Researcher: The binder covers a largely helical, hydrophobic face of a PadR family transcriptional regulator, with charged residues around its rim.

Target: MPPGKRCRHGNGSKRACSCAMGNLYRFTEPIILVSLARLGTAHGYQILQEANKMAVTHAGLDVGAIYRTLHLFEEKGLVQSEWDTEGSGPAKRVYALTSDGYTHLGQWTAVLEDFMTALGKVLVYCRDAVAEA

Starting 76-residue minibinder: SPAENYTDEAKEVFQDMFEIILDFLEALLDKGVKLPSLTREDLEELRRIFDKYRDILSEETIRKFEEVFEKLSKLV

Here is the predicted structure of the unmutated complex.
């Protein structure tokens, strides 16, 4: 389903944005950043397991989504990777946040805090409306 | 702007979240609710948040914020 789509608003009109709430529930970037921050260094499957434990909306992440996002993060300098050869099996690619990665996680935190502040005010005003009804 | 260096996903998510906030406020105002708990401090904080992210918001969202803010200001 494309982002920004809500069923029931009809064709040709401005679409109601149930996918705005869906985008809120699809926090791929901050979930992966938090997962790496908690794990320190981790290979992709460990990141997937940690991310799915923390999923806010049960919208699970698949392996493809993890590796696509890690690739993007590495291109942007938020994550670095190296081969871990210490085990007896095949080398595994492990990932860790860079200092810029931790900074970007902080920026997501600030965004979420600002949203919670504004939404908290709306909640108070909604309570006013209920009380006046 | 502080938000200019965010990834495209972060910018899109904030834009969408802020529209949700504005839609709720607009719905309350359209019903004529008095909002006795609304304060000038609330207006100042909403303005501060808007100003922080202004450069990543769409022109439509900016216009909607200014309309909603003006209506809220009349209730304080």
């Amino acid at each position: 389903m494309p982002p920004g789509k809500r069923c029931r608003h009809g064709n040709g009109s401005k679409r109601a944005c149930s996918c705005a709430m869906g985008n809120l529930y699809r926090f791929t970037e901050p979930i992966i950043l938090v997962s790496l921050a908690r794990l320190g260094t981790a290979h992709g499957y460990q990141i997937l397991q940690e991310a799915n434990k923390m999923a806010v909306t049960h919208a699970g992440l698949d392996v493809g989504a993890i590796y696509r996002t890690l690739h993007l993060f590495e291109e942007k300098g938020l994550v670095q990777s190296e081969w871990d050869t210490e085990g007896s099996g095949p080398a595994k690619r492990v990932y860790a946040l860079t200092s810029d990665g931790y900074t970007h996680l902080g920026q997501w935190t600030a965004v979420l805090e600002d949203f919670m502040t504004a939404l908290g005010k709306v909640l108070v005003y909604c309570r006013d409306a209920v009380a006046e009804a | 702007s502080p938000a200019e260096n965010y990834t495209d996903e972060a910018k899109e998510v904030f834009q969408d979240m802020f529209e949700i906030i504005l839609d709720f406020l607009e719905a309350l105002l359209d019903k004529g609710v008095k909002l006795p708990s609304l304060t000038r401090e609330d207006l100042e904080e909403l303005r501060r948040i808007f100003d922080k992210y202004r450069d990543i918001l769409s022109e439509e969202t900016i216009r909607k914020f200014e309309e909603v803010f003006e209506k809220l200001s009349k209730l304080v």

Modeller: The binder's first helix lies along target W108, V111, F115 and V122, a loop wraps Y125, and its second helix runs past K121 and D114. All structures, and all gains or losses in binding, are computed rather than measured.

Researcher: In the first trial, would T7S with L35F lose grip on the target?

Modeller: Yes, the predicted grip loosens greatly. Binder T7 hydrogen-bonds to target E29 and rests on H104, whereas serine only grazes that area. F35 keeps leucine's contact with target Y125, but binder D42 loses its hydrogen bond to that tyrosine. Either replacement could be responsible.

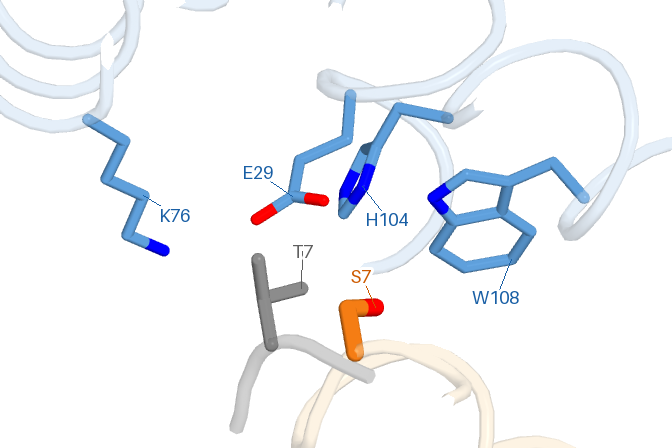
T7S near target E29, H104 and W108, with the old side chain gray, the new one orange and target residues blue. Dashes in these pictures mark polar contacts in a single prediction; only those that persist from model to model count as bonds in the text.

Researcher: Is V13I with I49Y a poorer binder than the parent sequence?

Modeller: Yes, it is predicted to be far poorer. In the parent, V13 sits against target W108, and I49 against D114 and T117. Both replacements add bulk, so crowding is possible, but the variant's placement is too uncertain to read contacts from.

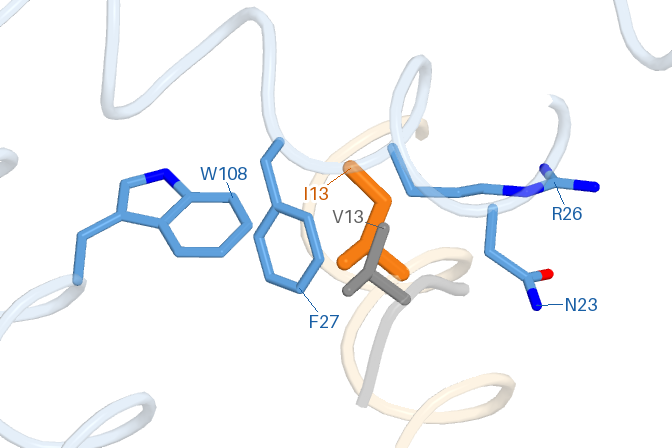
V13I with target R26, F27 and W108.

Researcher: Is T7S with V13A an improvement?

Modeller: Yes, a predicted improvement, and this becomes the parent sequence. S7 trades the bond to target E29 for a backbone hydrogen bond with Q107. A13 still touches W108 and also meets R26, while binder E9 gains a salt bridge to target K76. A smaller side chain may seat the helix better, though neither replacement is isolated.

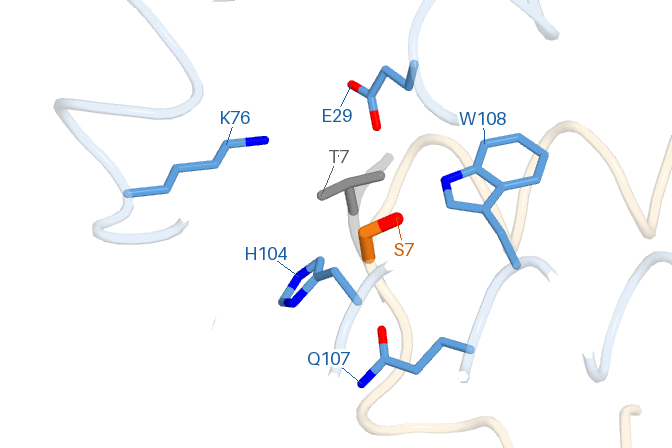
T7S with target E29, H104 and Q107.

Researcher: Would you expect L28N to help engagement?

Modeller: No, it should hinder it severely. Binder L28, late in the first helix, packs against target Y125 and C126. Asparagine hydrogen-bonds to Y125 but leaves C126, and binder L38 and D42 lose their hold on the tyrosine. The new polar bond seems a poor exchange for hydrophobic packing.

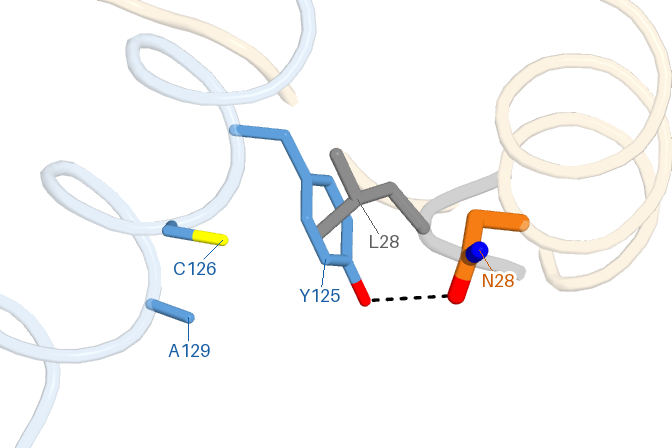
L28N with target Y125, C126 and A129.

Researcher: How does L35F alone affect the favourability of binding?

Modeller: It drops sharply in the prediction. Both side chains touch target Y125, so the contacts don't explain the loss. Perhaps the rigid ring fits this loop less well than leucine.

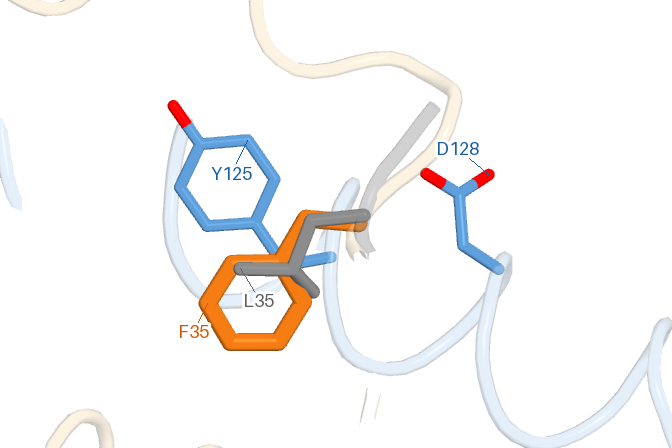
L35F with target Y125 and D128.

Researcher: Does L46K weaken or strengthen the grip?

Modeller: It greatly weakens the modelled grip. Binder L46, in the second helix, lies against target A118 and K121. Lysine instead hydrogen-bonds to Y125, while binder D42 loses its bond to Y125 and E45 its salt bridge to K121. A positive charge beside the target's lysine probably upsets this network.

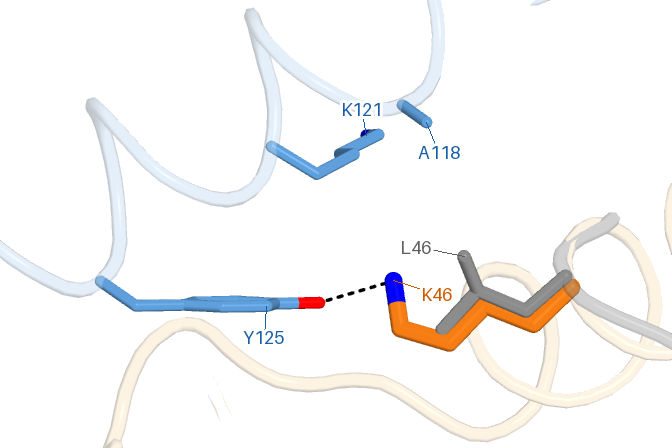
L46K with target A118, K121 and Y125.

Researcher: Would V33F with S37N lose grip?

Modeller: Yes, it is expected to loosen. In the binder's loop, F33 keeps valine's contact with target A129 and adds E132. N37 retains serine's hydrogen bonds to target D128 and also touches V124. The added contacts bring no benefit and leave the decline unexplained.

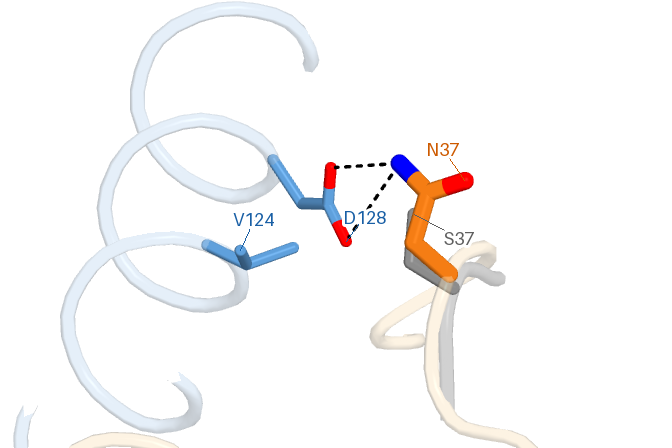
S37N with target V124 and D128.

Researcher: Is F14I a poorer binder?

Modeller: No, it is predicted to be better, and it joins the parent sequence. Both residues pack against target V111, but nearby contacts shift. Binder S7 swaps target Q107 for a hydrogen bond to E29, and binder E9 leaves K76 to touch R26 and bond to the backbone of T28. Removing the ring may let this end of the helix settle differently.

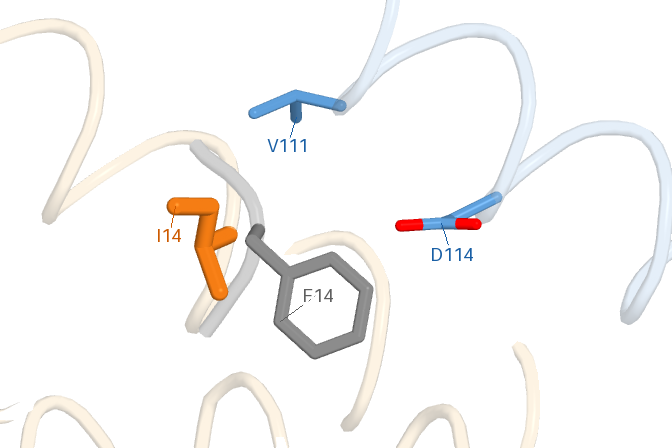
F14I with target V111 and D114.

Researcher: Is F18L with L35F an improvement?

Modeller: No, a predicted step backward. Binder position 18 has no consistent target contact either way, and position 35 still touches Y125. Binder E9 loses its bonds to the backbone of target T28 and E29. L35F is the suspect, given its earlier result alone, but F18L's share is unknown.

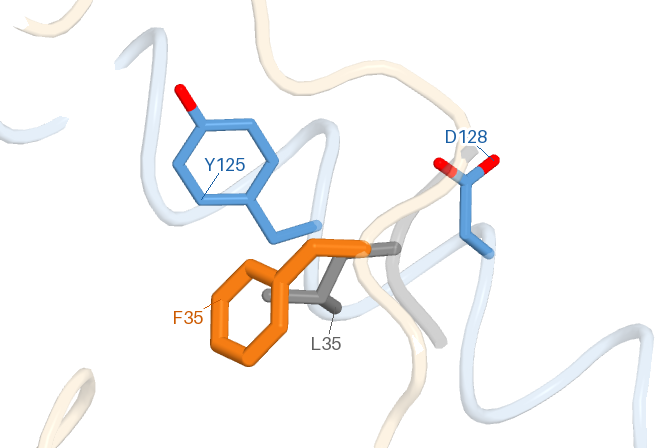
L35F with target Y125 and D128.

Researcher: Would L28G with G32A help engagement?

Modeller: No, it should hinder it. Glycine at 28 replaces leucine's packing on target Y125 and C126 with just a backbone hydrogen bond to Y125, and binder L38 and D42 again release the tyrosine. Position 32 has no lasting target contact before or after, so the missing leucine is the likelier cause.

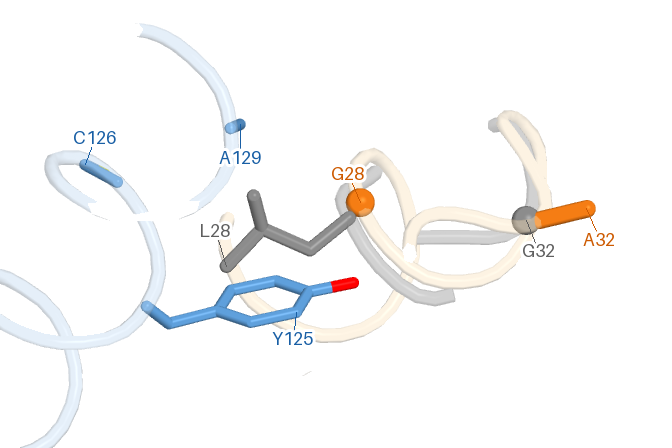
L28G and G32A with target Y125, C126 and A129.

Researcher: How do V33F and L38A affect the favourability of binding?

Modeller: It is about unchanged in the prediction, so the parent stays. F33 again adds target E132 to A129, A38 touches Y125 as leucine does, and binder L35 gains a backbone hydrogen bond to E132. The pair is tolerated, although the two effects could be cancelling.

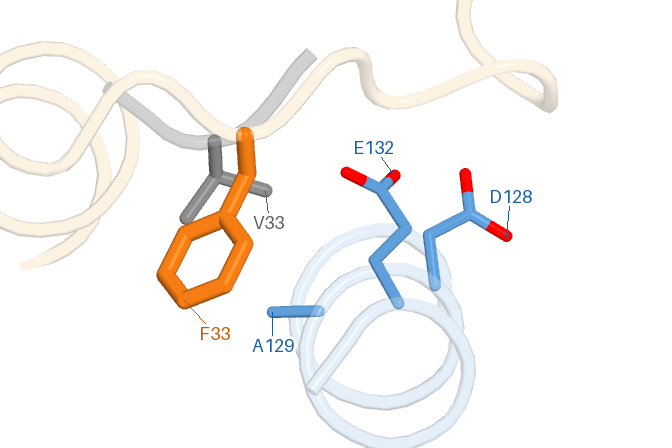
V33F with target D128, A129 and E132.

Researcher: Does M17Q with L28R weaken or strengthen the grip?

Modeller: The computed grip is much weaker, and the binder shifts position. Its M17 nestles among target F27, V111 and F115; glutamine keeps only F115 of these and hydrogen-bonds to N23. R28 abandons leucine's contacts with Y125 and C126. Both replacements bring polar groups to hydrophobic patches, so both may contribute.

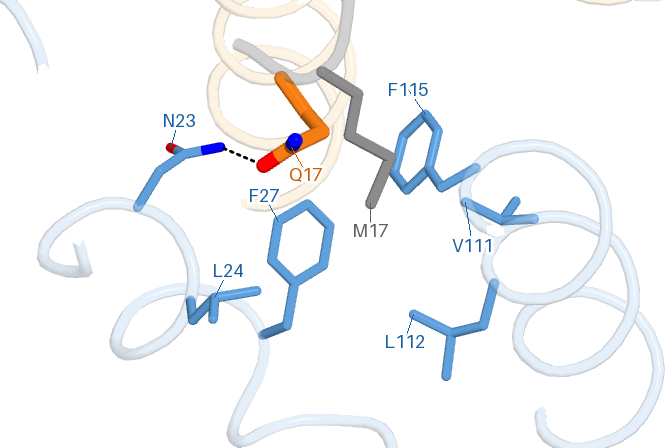
M17Q with target N23, F27, V111 and F115.

Researcher: Would P36R with D42L lose grip?

Modeller: Yes, by a large predicted margin. R36 exchanges proline's packing on target D128 for a backbone hydrogen bond. L42 still touches target K121, but cannot make aspartate's salt bridge to it or hydrogen bond to Y125. Binder L46 also leaves A118 and K121. Losing the acid is a plausible cause, as is losing proline's stiffening of the loop.

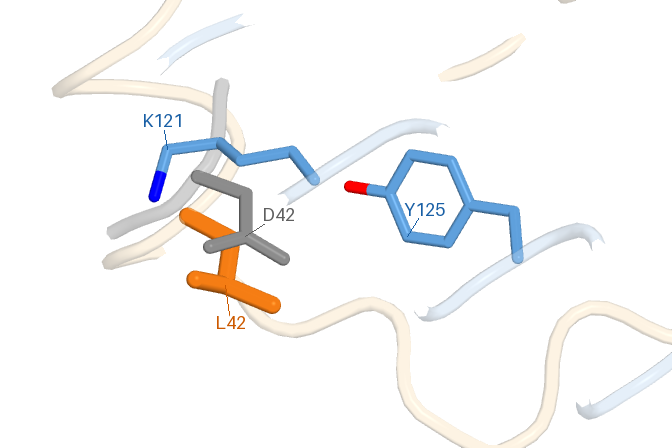
D42L with target K121 and Y125.

Researcher: Is E9S a poorer binder?

Modeller: Yes, poorer in the prediction. Binder E9 lies against target R26, T28, E29 and W108, and hydrogen-bonds to the backbone of T28 and E29. Serine only touches E29. Glutamate's reach apparently outweighs the cost of sitting near E29's like charge.

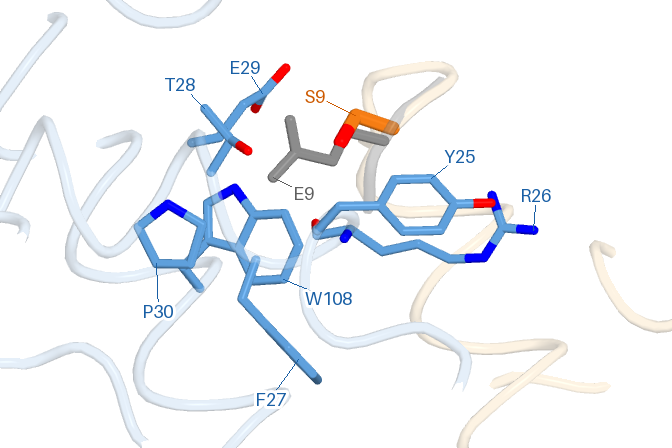
E9S with target R26, T28, E29 and W108.

Researcher: Is A10D with E12S an improvement?

Modeller: No, a large predicted step backward. D10 keeps alanine's contact with target W108 but puts a negative charge beside E29. S12 gives up glutamate's salt bridge to target R26, and binder E9 loses R26 and T28. Repulsion and lost charge pairing could each matter.

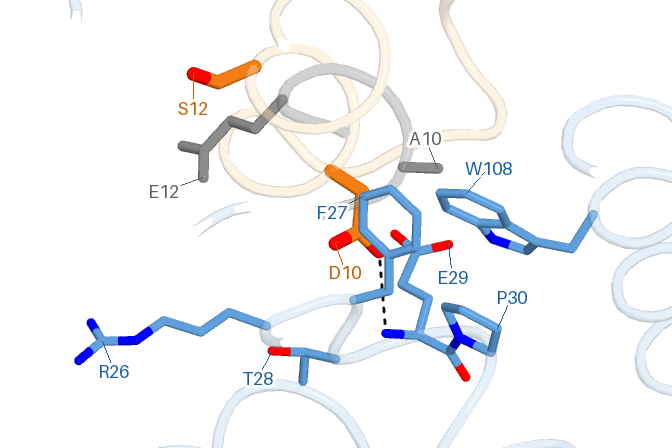
A10D and E12S with target R26, E29 and W108, the old binder laid onto the new pose.

Researcher: Would A10M help engagement?

Modeller: No, predicted engagement seems unaffected, and the parent stays. Alanine touches target W108, while methionine also reaches H104, Q107 and V111. However, binder E9 loses target R26 and binder M17 loses F27, which may offset the extra packing.

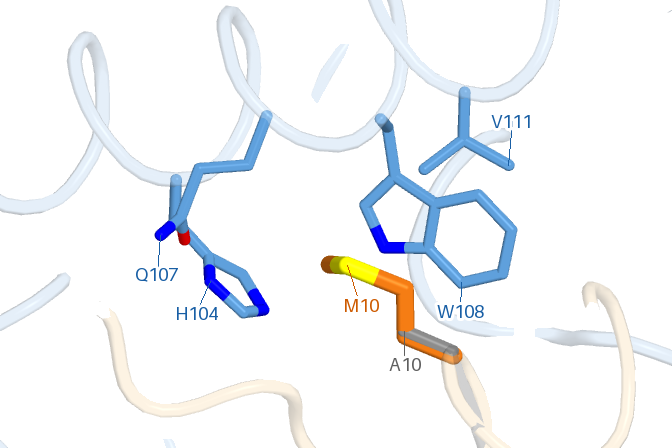
A10M with target H104, Q107, W108 and V111.

Researcher: How does I14V affect the favourability of binding?

Modeller: It stays about the same in the prediction, so isoleucine is retained. Valine keeps the contact with target V111, suggesting that either branched side chain is enough.

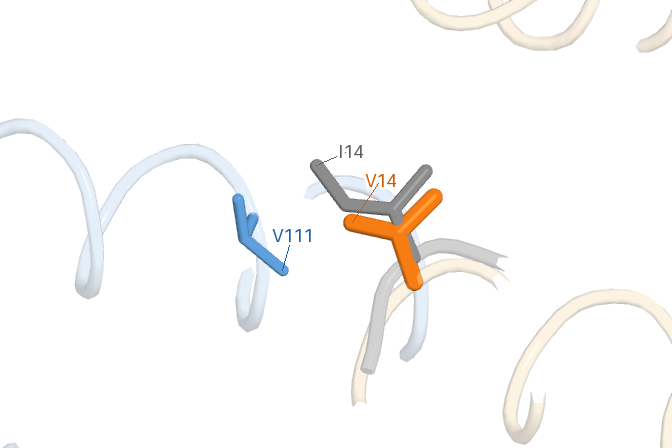
I14V with target V111.

Researcher: Which design is best overall?

Modeller: The one carrying T7S, V13A and F14I. It is predicted to bind far better than the start, with a confidently modelled interface.

Its sequence: SPAENYSDEAKEAIQDMFEIILDFLEALLDKGVKLPSLTREDLEELRRIFDKYRDILSEETIRKFEEVFEKLSKLV

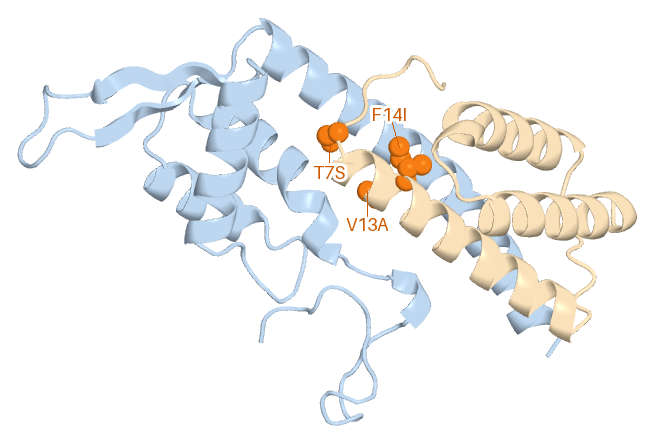
The final complex, target pale blue and binder pale orange, with side chains that differ from the start as orange spheres.

Researcher: What does this target want from a binder?

Modeller: The predictions favor a hydrophobic stripe of modest side chains along the binder's first helix: alanine at 13 against target W108, in combination with S7, and isoleucine or valine at 14 against V111. Binder M17, I21, F24 and L25 continue the stripe over target F115 and V122, though the last three are untested. Leucine is favored at binder 28, 35 and 46, around target Y125 and A118.

At the rim, they favor binder E9 reaching the backbone of target T28 and E29, and keeping acids opposite the target's positive charges: E12 and D16 by R26, and D42 and E45 by K121. Those charge pairs rest on contacts and combined replacements rather than isolated tests.

They disfavor polar residues or glycine at binder 28, phenylalanine at 35, lysine at 46, serine at 9 and probably an acid at 10. Above all, a new hydrogen bond to target Y125 does not appear to repay lost leucine packing around it.